A tyrosine on a helix, with a glutamate and a lysine close by, is the landmark of this site on the cellobiose-specific phosphotransferase enzyme IIA component from Clostridia. The binder is an antibody Fv, with residues numbered sequentially along each chain rather than by an antibody scheme. All structures and binding effects here come from computation, not measurement.

Target: MDLERDILNLITYSGEATSLSIEAIEYARNGEFAKAEDCFKEADEKLIMAHKVQTSLMHREAAGESFSMSILLVHAQDHLMNSITTNTLAKEFVKVFSELESLKKKGEA

Starting design: VH: QITLKESGPTLVKPTQTLTLTCTFSGFSRSFRYAPVSWIRQPPGKALEWLALISEDLVLGNNPSLKSRLTVTKDTSKNQVVLTMTNMDPVDTATYYCARFAYNGKFDYWGQGTLVTVSS VL: DIQMTQSPSSLSTSVGDRVTITCRASQGDYEGLAWYQQKPGKAPKLLIYEASTLQSGVASRFSGSGSGTDFTFTISSLQPEDVATYFCQQSFSLPFTFGQGTKLEIK

In silico complex, binder last:
């Protein structure tokens, strides 16, 4: 598998997961929790694919393949780590908005 | 919801520099982090990929055009800008911007803008 | 650069017929093959990616198959709205390259 394609896939899967995680927060802020959950489902799928690519690269390096360090490779790793952190925090923010919506409904009852 | 739109001149004289702008429209953060490409299509010919940019880093350029291309991204304006120097009649084409997704698919395209290079 | 050779260059057939278009890459073994539909005056529309995966919102009459260097795009039952030019695209190696296209018409 071409290293350039793997680097681009890492950037793309990670970027999509980040965008979906942020969109989930926005949906939850507006009370659209079903749409927020759809975003997380898709984000989780993208993160699984990113992990598969990363795992493949790690196995190839462990097997003796030499990768030249490049700005693109570093950029891909930054995207992956950022996407994982953003997804984790986004899920916590949605839980907070869900609790706030529940309290708001009790007050209206 | 998410759309891309190309804008810029439709007529350019040989040797001039072309500047095209791709603007994201619709309220969505999905394009903020996704790579964007410029792709052109000469009349009656195959599509030709020009460049790929993510945030503010160019991920790749078409090597046959590399010396003539500059691509930049202004995230505050939701814009990606293509600059192409020393235009020639063979550069007459419809220019598209498109979102790059995993495994190299381009899933969202602008409507395209025809640029004619003629005296 | 990887050349994408598409066949046939044009095709005229009847509503309800099965349509088959082929694409050959000059080298490689790829997962990153996509198929696009382009109507006159419009941008390409993604139909299939990773050779066989249907893009969301695309009709199930469209399908793709293949591996290595040989790929096939199929419309199981041609509809009037399928009149367009169809392109393949590889993305496993830079620069990304496209087939010349197949113009599909209805008799």
């Amino acid at each position: 598998m071409d290293l350039e394609r793997d680097i681009l896939n890492l950037i793309t899967y990670s970027g999509e997961a980040t965008s979906l995680s942020i969109e989930a927060i926005e949906y939850a802020r507006n009370g659209e929790f079903a749409k927020a959950e759809d975003c997380f489902k898709e984000a989780d799928e993208k993160l699984i694919m990113a992990h598969k690519v990363q795992t493949s690269l790690m196995h190839r390096e462990a097997a003796g393949e030499s990768f030249s360090m490049s700005i693109l490779l570093v950029h891909a790793q930054d995207h992956l780590m950022n996407s994982i952190t953003t997804n984790t925090l986004a899920k916590e923010f949605v839980k907070v908005f869900s609790e706030l919506e529940s309290l708001k409904k009790k007050g209206e009852a | 919801q998410i759309t891309l739109k190309e804008s810029g001149p439709t007529l350019v004289k040989p040797t001039q520099t072309l500047t095209l702008t791709c603007t994201f429209s619709g309220f969505s953060r999905s394009f903020r982090y996704a790579p964007v490409s410029w792709i052109r299509q000469p009349p009656g010919k195959a599509l030709e990929w020009l460049a790929l940019i993510s945030e503010d880093l160019v991920l790749g350029n078409n090597p046959s055009l590399k010396s003539r291309l500059t691509v930049t991204k202004d995230t505050s304006k939701n814009q990606v800008v293509l600059t192409m120097t020393n235009m020639d009649p063979v550069d007459t084409a419809t220019y598209y911007c498109a979102r790059f997704a995993y495994n190299g698919k381009f899933d969202y395209w602008g409507q395209g803008t025809l640029v004619t290079v003629s005296s | 650069d990887i050349q994408m050779t598409q066949s046939p260059s044009s095709l005229s057939t009847s509503v309800g017929d099965r349509v088959t278009i082929t694409c050959r890459a000059s080298q490689g073994d790829y997962e990153g093959l996509a198929w696009y539909q382009q109507k006159p005056g419009k941008a390409p529309k993604l139909l299939i990616y990773e050779a066989s995966t249907l893009q969301s919102g695309v009709a199930s009459r469209f399908s793709g198959s293949g591996s290595g260097t040989d790929f096939t795009f199929t419309i199981s039952s041609l509809q009037p709205e399928d009149v367009a030019t169809y392109f393949c695209q590889q993305s496993f190696s830079l620069p990304f390259t496209f087939g010349q296209g197949t113009k599909l018409e209805i008799k």

In the starting model, heavy CDR-H3 lies against target Y13 and its neighbors, while CDR-H1 follows the helix from target G15 to I22. Heavy CDR-H2 covers target L8, I11, H75 and H79, and light CDR-L3 meets target R5 and L8.

## Mutant 1: heavy Y102M

Heavy Y102M replaces a CDR-H3 tyrosine that rests against target T12, Y13, E16 and K46 and hydrogen-bonds to the lysine. In complex with the target, this variant is predicted to lose affinity, so the starting design remains the running best. The methionine cannot be placed reliably, which leaves the missing hydroxyl as only a possible cause.

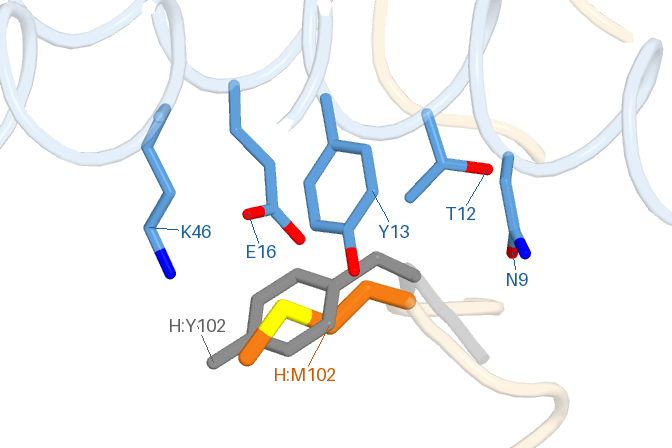
Heavy Y102M, with the old side chain in gray, the new one in orange, and target N9, T12, Y13, E16 and K46 in blue. Here and below, any dashes link polar atoms that lie close in one sampled model; the description keeps to bonds found in a majority of the models.

## Mutant 2: heavy S30N and light F92W

Heavy S30N changes a CDR-H1 serine with a backbone hydrogen bond to target S19, and light F92W enlarges the CDR-L3 ring against target R5. Swapping in both is expected to leave an equally good binder, and neither is kept. The asparagine retains the bond and leans on target S19, while light L94 gains a backbone hydrogen bond to target E4. The tryptophan only grazes target R5, so small gains and losses may cancel.

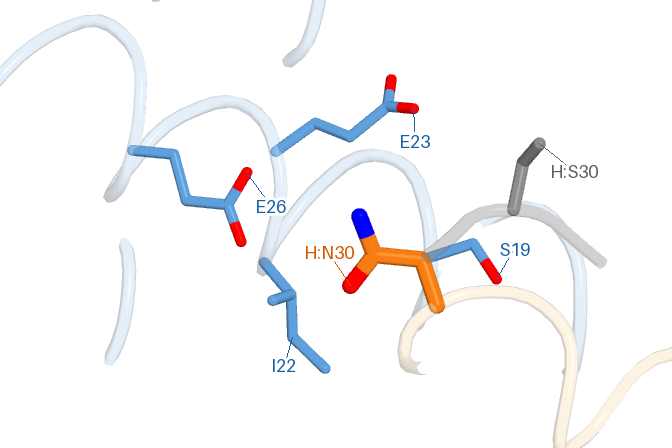
Heavy S30N beside target S19, I22, E23 and E26.

## Mutant 3: heavy R29L

Heavy R29L removes a CDR-H1 arginine that lies on target I22 and has a backbone hydrogen bond to target S19. The edit is likely a setback and is dropped. The leucine has no dependable modelled position, so contacts cannot explain the result, though a positive charge may suit nearby target E23 and E26.

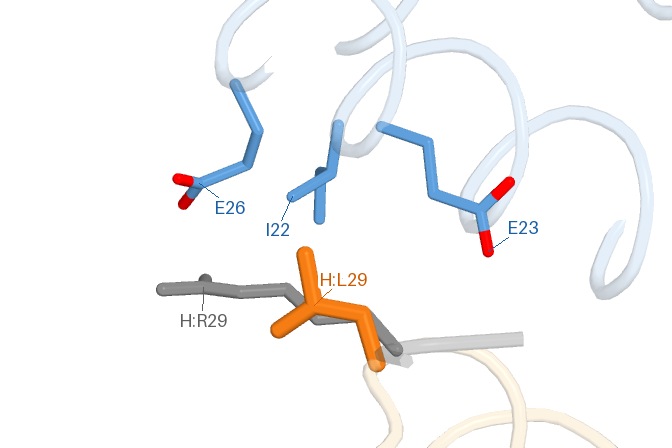
Heavy R29L with target I22, E23 and E26.

## Mutant 4: heavy F27D and light S91P

Heavy F27D alters a CDR-H1 residue with no lasting target contact, and light S91P alters a CDR-L3 serine that brushes target R5. The pair is computed to be affinity-neutral and is not carried forward. The aspartate sits near the like charge of target E23, and the proline makes no stable contact. Heavy R29 now reaches target E23, perhaps offsetting the departure of light F92 and F96 from target R5 and L8.

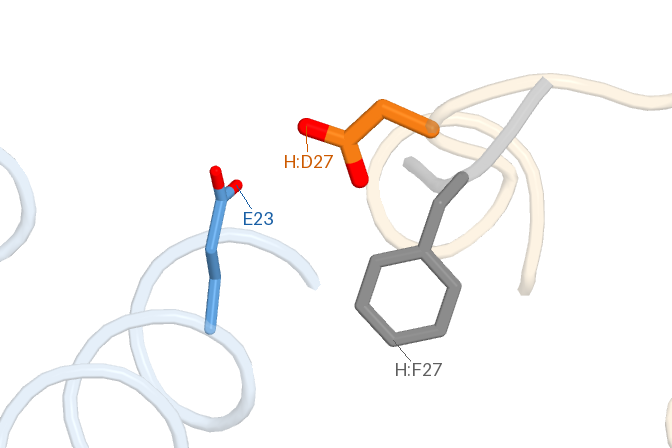
Heavy F27D near target E23, with the old binder laid onto the new pose.

## Mutant 5: heavy L59I

Heavy L59I reshapes a CDR-H2 side chain that covers target L8 and I11. With isoleucine swapped in, predicted binding is about as strong, and leucine stays. The isoleucine holds the same patch and adds target L72, while heavy Y102 slips off target T12 and light F92 off target R5. Either aliphatic shape seems to suit this nonpolar surface.

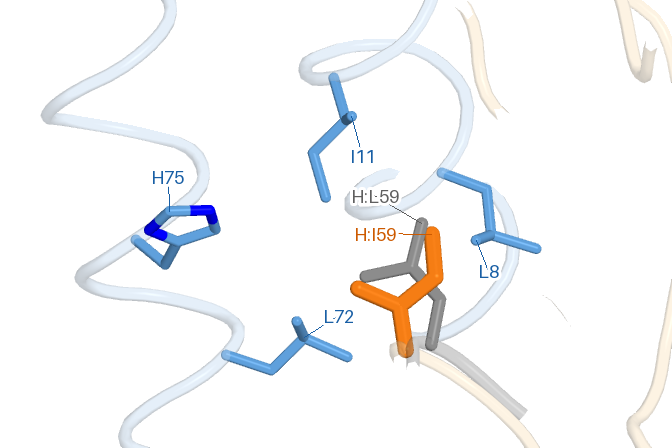
Heavy L59I among target L8, I11, L72 and H75.

## Mutant 6: heavy Y102S

Heavy Y102S shrinks the tyrosine that spans target T12, Y13, E16 and K46. This is likely an improvement, and it becomes the running best. The serine still touches target Y13 and hydrogen-bonds to target K46, and it adds backbone and side-chain hydrogen bonds to target E16. Elsewhere, heavy L57 gains target L72, heavy N103 loses its backbone bond to target N9, and light F92 eases off target R5.

A hydroxyl held close to the backbone probably lets the loop engage the glutamate. Tyrosine carries its hydroxyl much farther out, and methionine has none.

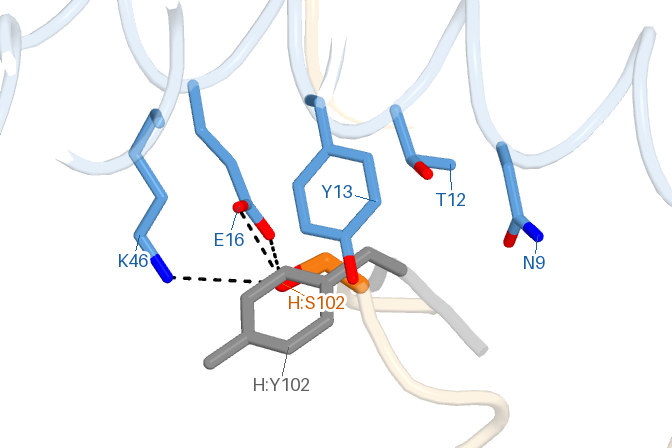
Heavy Y102S with target N9, T12, Y13, E16 and K46.

## Mutant 7: light Y30S

Light Y30S trims a CDR-L1 tyrosine that, in the running best, leans on target R5. In the modelled complex the change is affinity-neutral, so it is set aside. The serine hydrogen-bonds to that arginine, apparently an even trade for the ring's contact, and heavy S30 picks up a backbone bond to target S19.

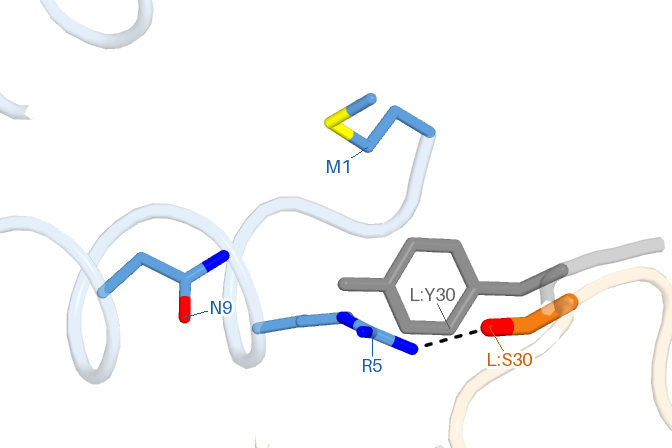
Light Y30S near target M1, R5 and N9.

## Mutant 8: light F92D

Light F92D puts an acid in place of a phenylalanine that now only skims target R5. The swap is predicted to make a stronger binder, and it joins heavy Y102S in the running best. The aspartate settles against target R5 in a salt bridge, suggesting that this arginine is better met by an opposite charge than by an aromatic ring. Heavy Y33 also gains target I22 and heavy S102 gains target T12, although that serine loses its bond to target K46 and heavy L57 leaves target L72.

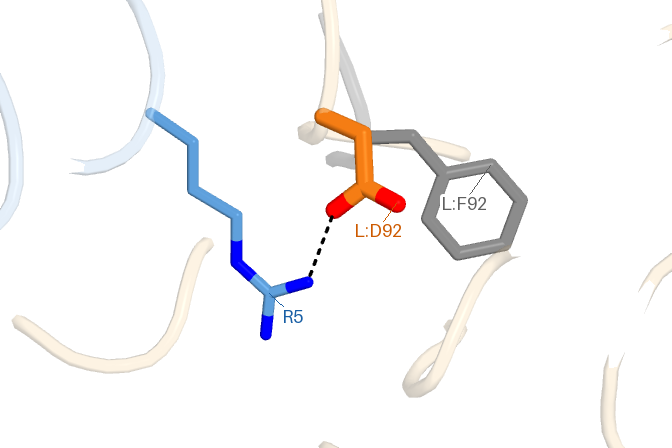
Light F92D and target R5.

## Mutant 9: heavy N103L

Heavy N103L replaces a CDR-H3 asparagine that currently hydrogen-bonds to target Y13. It is likely a wash, and the running best is unchanged. The leucine lies against target Y13 and makes a backbone hydrogen bond to target N9, while heavy E55 loses a hydrogen bond to target H79. Nonpolar contact with the tyrosine seems worth about as much as the polar one.

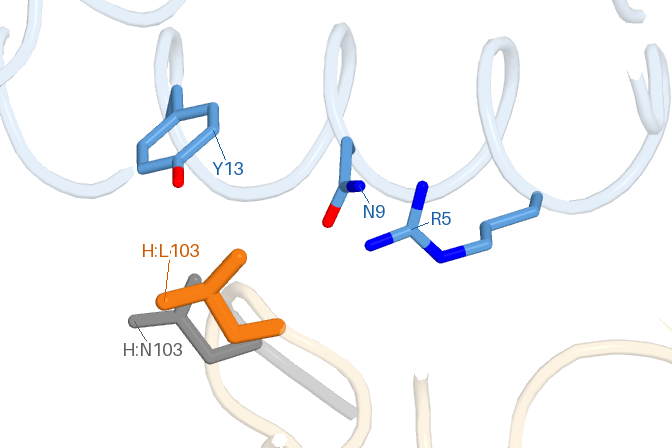
Heavy N103L beside target R5, N9 and Y13.

## Mutant 10: heavy S54H and heavy N103L

Heavy S54H enlarges a CDR-H2 serine that hydrogen-bonds to target H75, and heavy N103L again replaces the asparagine bonded to target Y13. This variant is computed to enhance affinity, and both edits enter the running best. The histidine keeps a hydrogen bond to target H75 while nestling against target I11, H75 and H79. The leucine repeats its earlier contacts, and heavy E55 again loses its bond to target H79.

Because heavy N103L alone makes little difference, the gain probably comes from the histidine, whose ring fills space without giving up the polar bond.

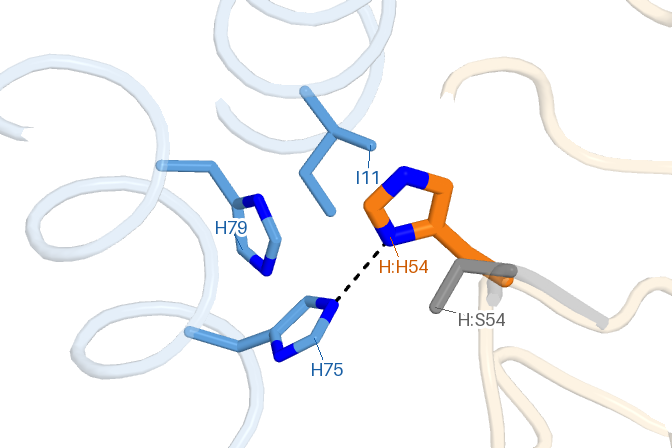
Heavy S54H among target I11, H75 and H79.

## Mutant 11: heavy F100R

Heavy F100R puts a charge where a CDR-H3 phenylalanine covers target L8 and T12. Swapping it in is expected to leave a far weaker binder, so phenylalanine stays. The arginine hydrogen-bonds to target T12 and heavy S102 regains its bond to target K46, but heavy H54 parts from target H75 and heavy L57 from target I71. Burying a charge on a largely nonpolar patch is probably costly, and it appears to disturb CDR-H2 as well.

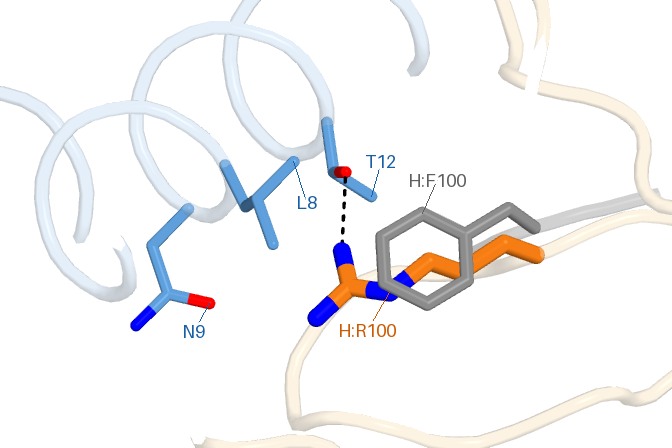
Heavy F100R with target L8, N9 and T12.

## Mutant 12: heavy P35L

Heavy P35L replaces a CDR-H1 proline that sits on target T12. The edit is a likely setback and is discarded. The leucine reaches target I11 as well as T12, but heavy L57 loses target I71, heavy F100 loses target L8, and heavy L103 loses its backbone bond to target N9. The added bulk may wedge the neighboring loops away from the surface.

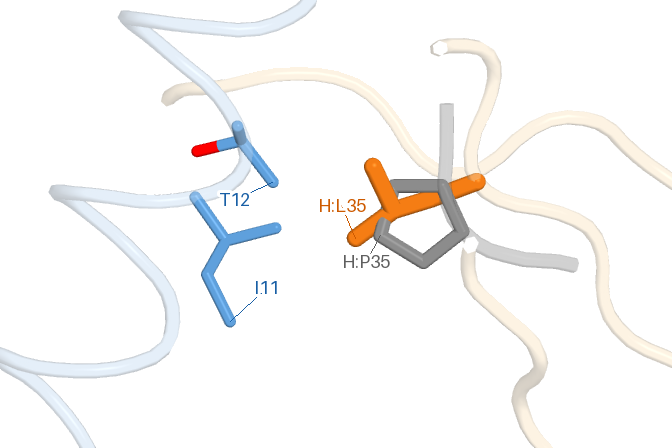
Heavy P35L beside target I11 and T12.

## Mutant 13: light Y30F

Light Y30F removes the hydroxyl from a tyrosine that by now only grazes target M1. The change is predicted to be affinity-neutral and is not kept. The phenylalanine finds no consistent partner, as might be expected at the rim of an interface.

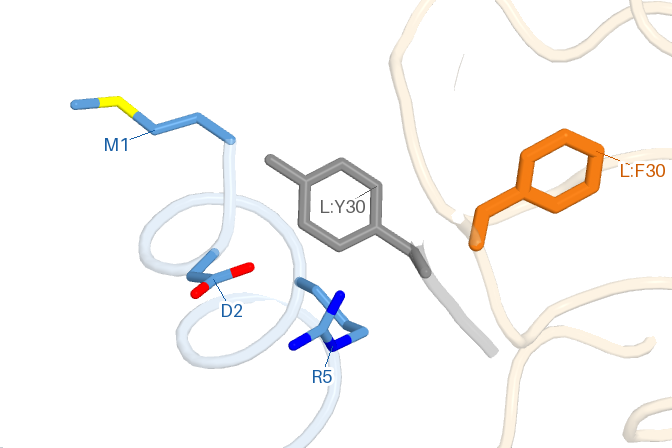
Light Y30F near target M1, D2 and R5.

## Mutant 14: heavy E55D

Heavy E55D shortens a CDR-H2 acid that rests on target H79. The swap leaves a binder modelled as equally good, so glutamate remains. The aspartate touches target H75 and hydrogen-bonds to target H79, suggesting that these histidines accommodate an acid of either length.

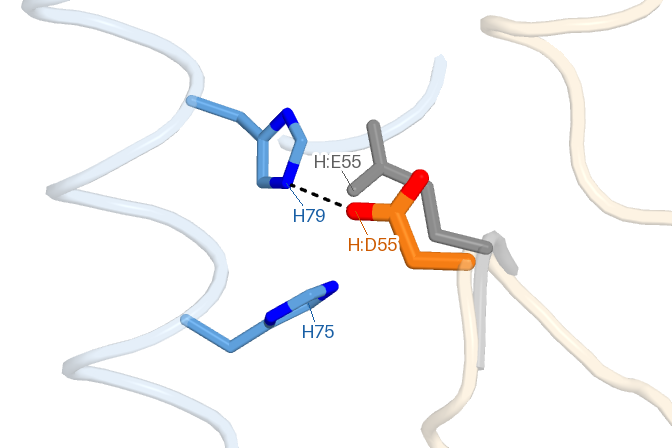
Heavy E55D with target H75 and H79.

## Mutant 15: heavy S102R and heavy L103H

Heavy S102R replaces the serine bonded to target E16, and heavy L103H replaces the adjacent leucine, which like the serine touches target Y13. Together they are likely a large setback, and both are dropped. The arginine stays on target Y13 and forms a salt bridge with target E16, but it also approaches positively charged target K46. The histidine keeps the backbone bond to target N9 and lacks the contact with Y13. Charge repulsion, lost packing or both could be responsible, since neither edit is tested alone.

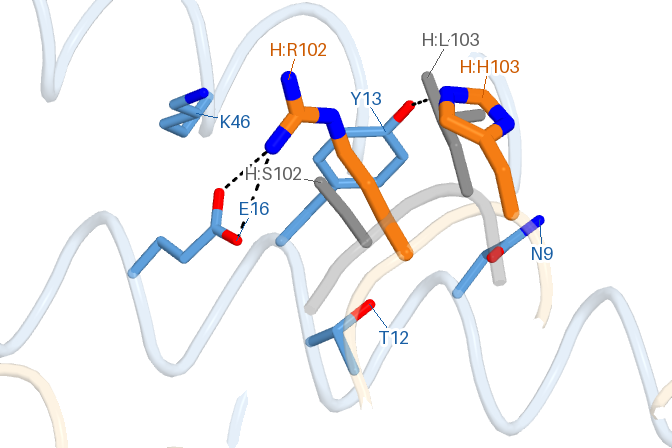
Heavy S102R and L103H with target N9, T12, Y13, E16 and K46.

## Mutant 16: heavy H54T

Heavy H54T removes the ring that touches target I11, H75 and H79 and hydrogen-bonds to H75. This change is computed to reduce affinity, so histidine stays. The threonine scarcely reaches target I11, and heavy L57 loses target I71. Like serine, threonine seems too short to fill this space.

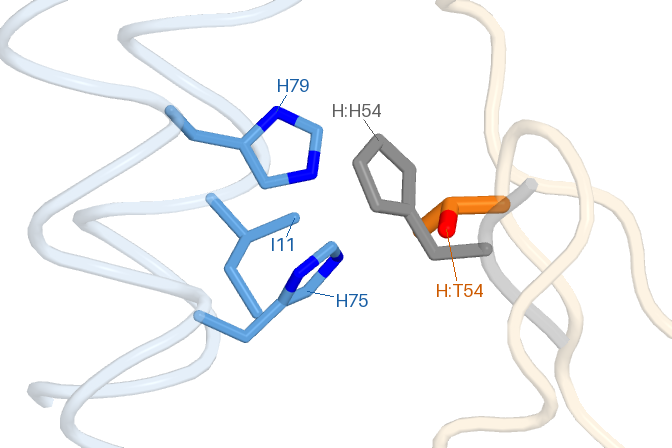
Heavy H54T among target I11, H75 and H79.

## Mutant 17: light Y30Q

Light Y30Q puts a flexible amide in place of the tyrosine that brushes target M1. Swapping it in is expected to leave binding much the same, and the running best stands. The glutamine makes no lasting contact. With serine and phenylalanine also tolerated, this position appears to contribute little.

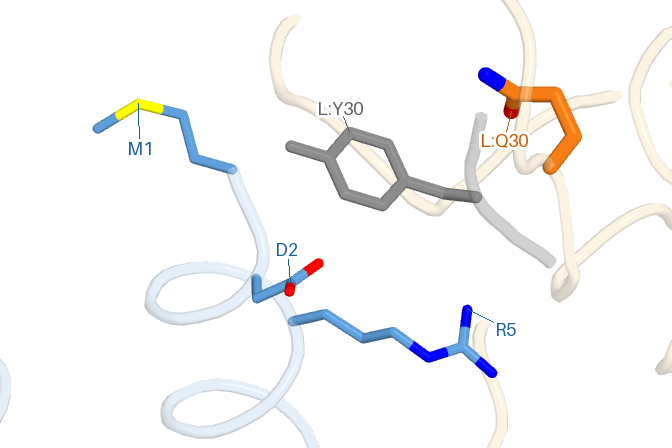
Light Y30Q near target M1, D2 and R5.

## Mutant 18: heavy V58W and light D92G

Heavy V58W enlarges a CDR-H2 valine that skims target L72, and light D92G removes the aspartate paired with target R5. The combination is likely a setback and is not adopted. The tryptophan still only skims target L72, and the glycine merely brushes target D2. Heavy L59 gains target L8, while light L94 loses its backbone bond to target E4. The missing salt bridge is a plausible cause, though a cost from the tryptophan cannot be excluded.

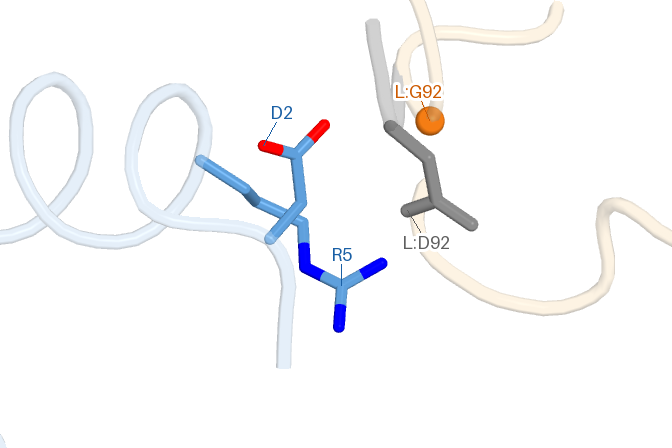
Light D92G beside target D2 and R5.

## The final design

The best design overall is mutant 10, which carries heavy S54H, Y102S and N103L together with light F92D. It is predicted to bind far better than the starting design, and its interface is modelled with moderate confidence.

Final design: VH: QITLKESGPTLVKPTQTLTLTCTFSGFSRSFRYAPVSWIRQPPGKALEWLALIHEDLVLGNNPSLKSRLTVTKDTSKNQVVLTMTNMDPVDTATYYCARFASLGKFDYWGQGTLVTVSS VL: DIQMTQSPSSLSTSVGDRVTITCRASQGDYEGLAWYQQKPGKAPKLLIYEASTLQSGVASRFSGSGSGTDFTFTISSLQPEDVATYFCQQSDSLPFTFGQGTKLEIK

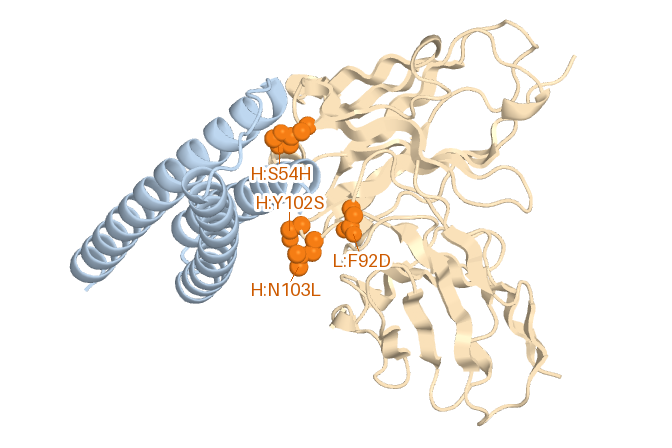
The whole final complex, with the target in pale blue, the binder in pale orange, and side chains that differ from the start as orange spheres.

## What this target wants

The predictions favor a nonpolar center flanked by well-matched polar groups. Heavy F100 and light F96 cover target L8, compact heavy P35 sits on target T12, and heavy L57 and L59 between them cover target I11, I71 and L72. Beside them, heavy 54 does best with a histidine that both fills the space by target H75 and H79 and makes a hydrogen bond.

Around target Y13, the models prefer a small hydroxyl side chain at heavy 102 to engage target E16, and they accept leucine or asparagine at heavy 103. At the ends of the site they favor complementary charges: aspartate at light 92 for target R5, and arginine at heavy 29, which pairs with target E26 in the final model despite lying near the target's own R29. Light 30 tolerates varied side chains, and heavy 55 and 59 accept conservative edits.

The predictions argue against arginine at heavy 100, leucine at heavy 29 or 35, a short side chain at heavy 54 and methionine at heavy 102. Judging only from paired edits, they also caution against arginine at heavy 102 with histidine at heavy 103, and glycine at light 92 with tryptophan at heavy 58.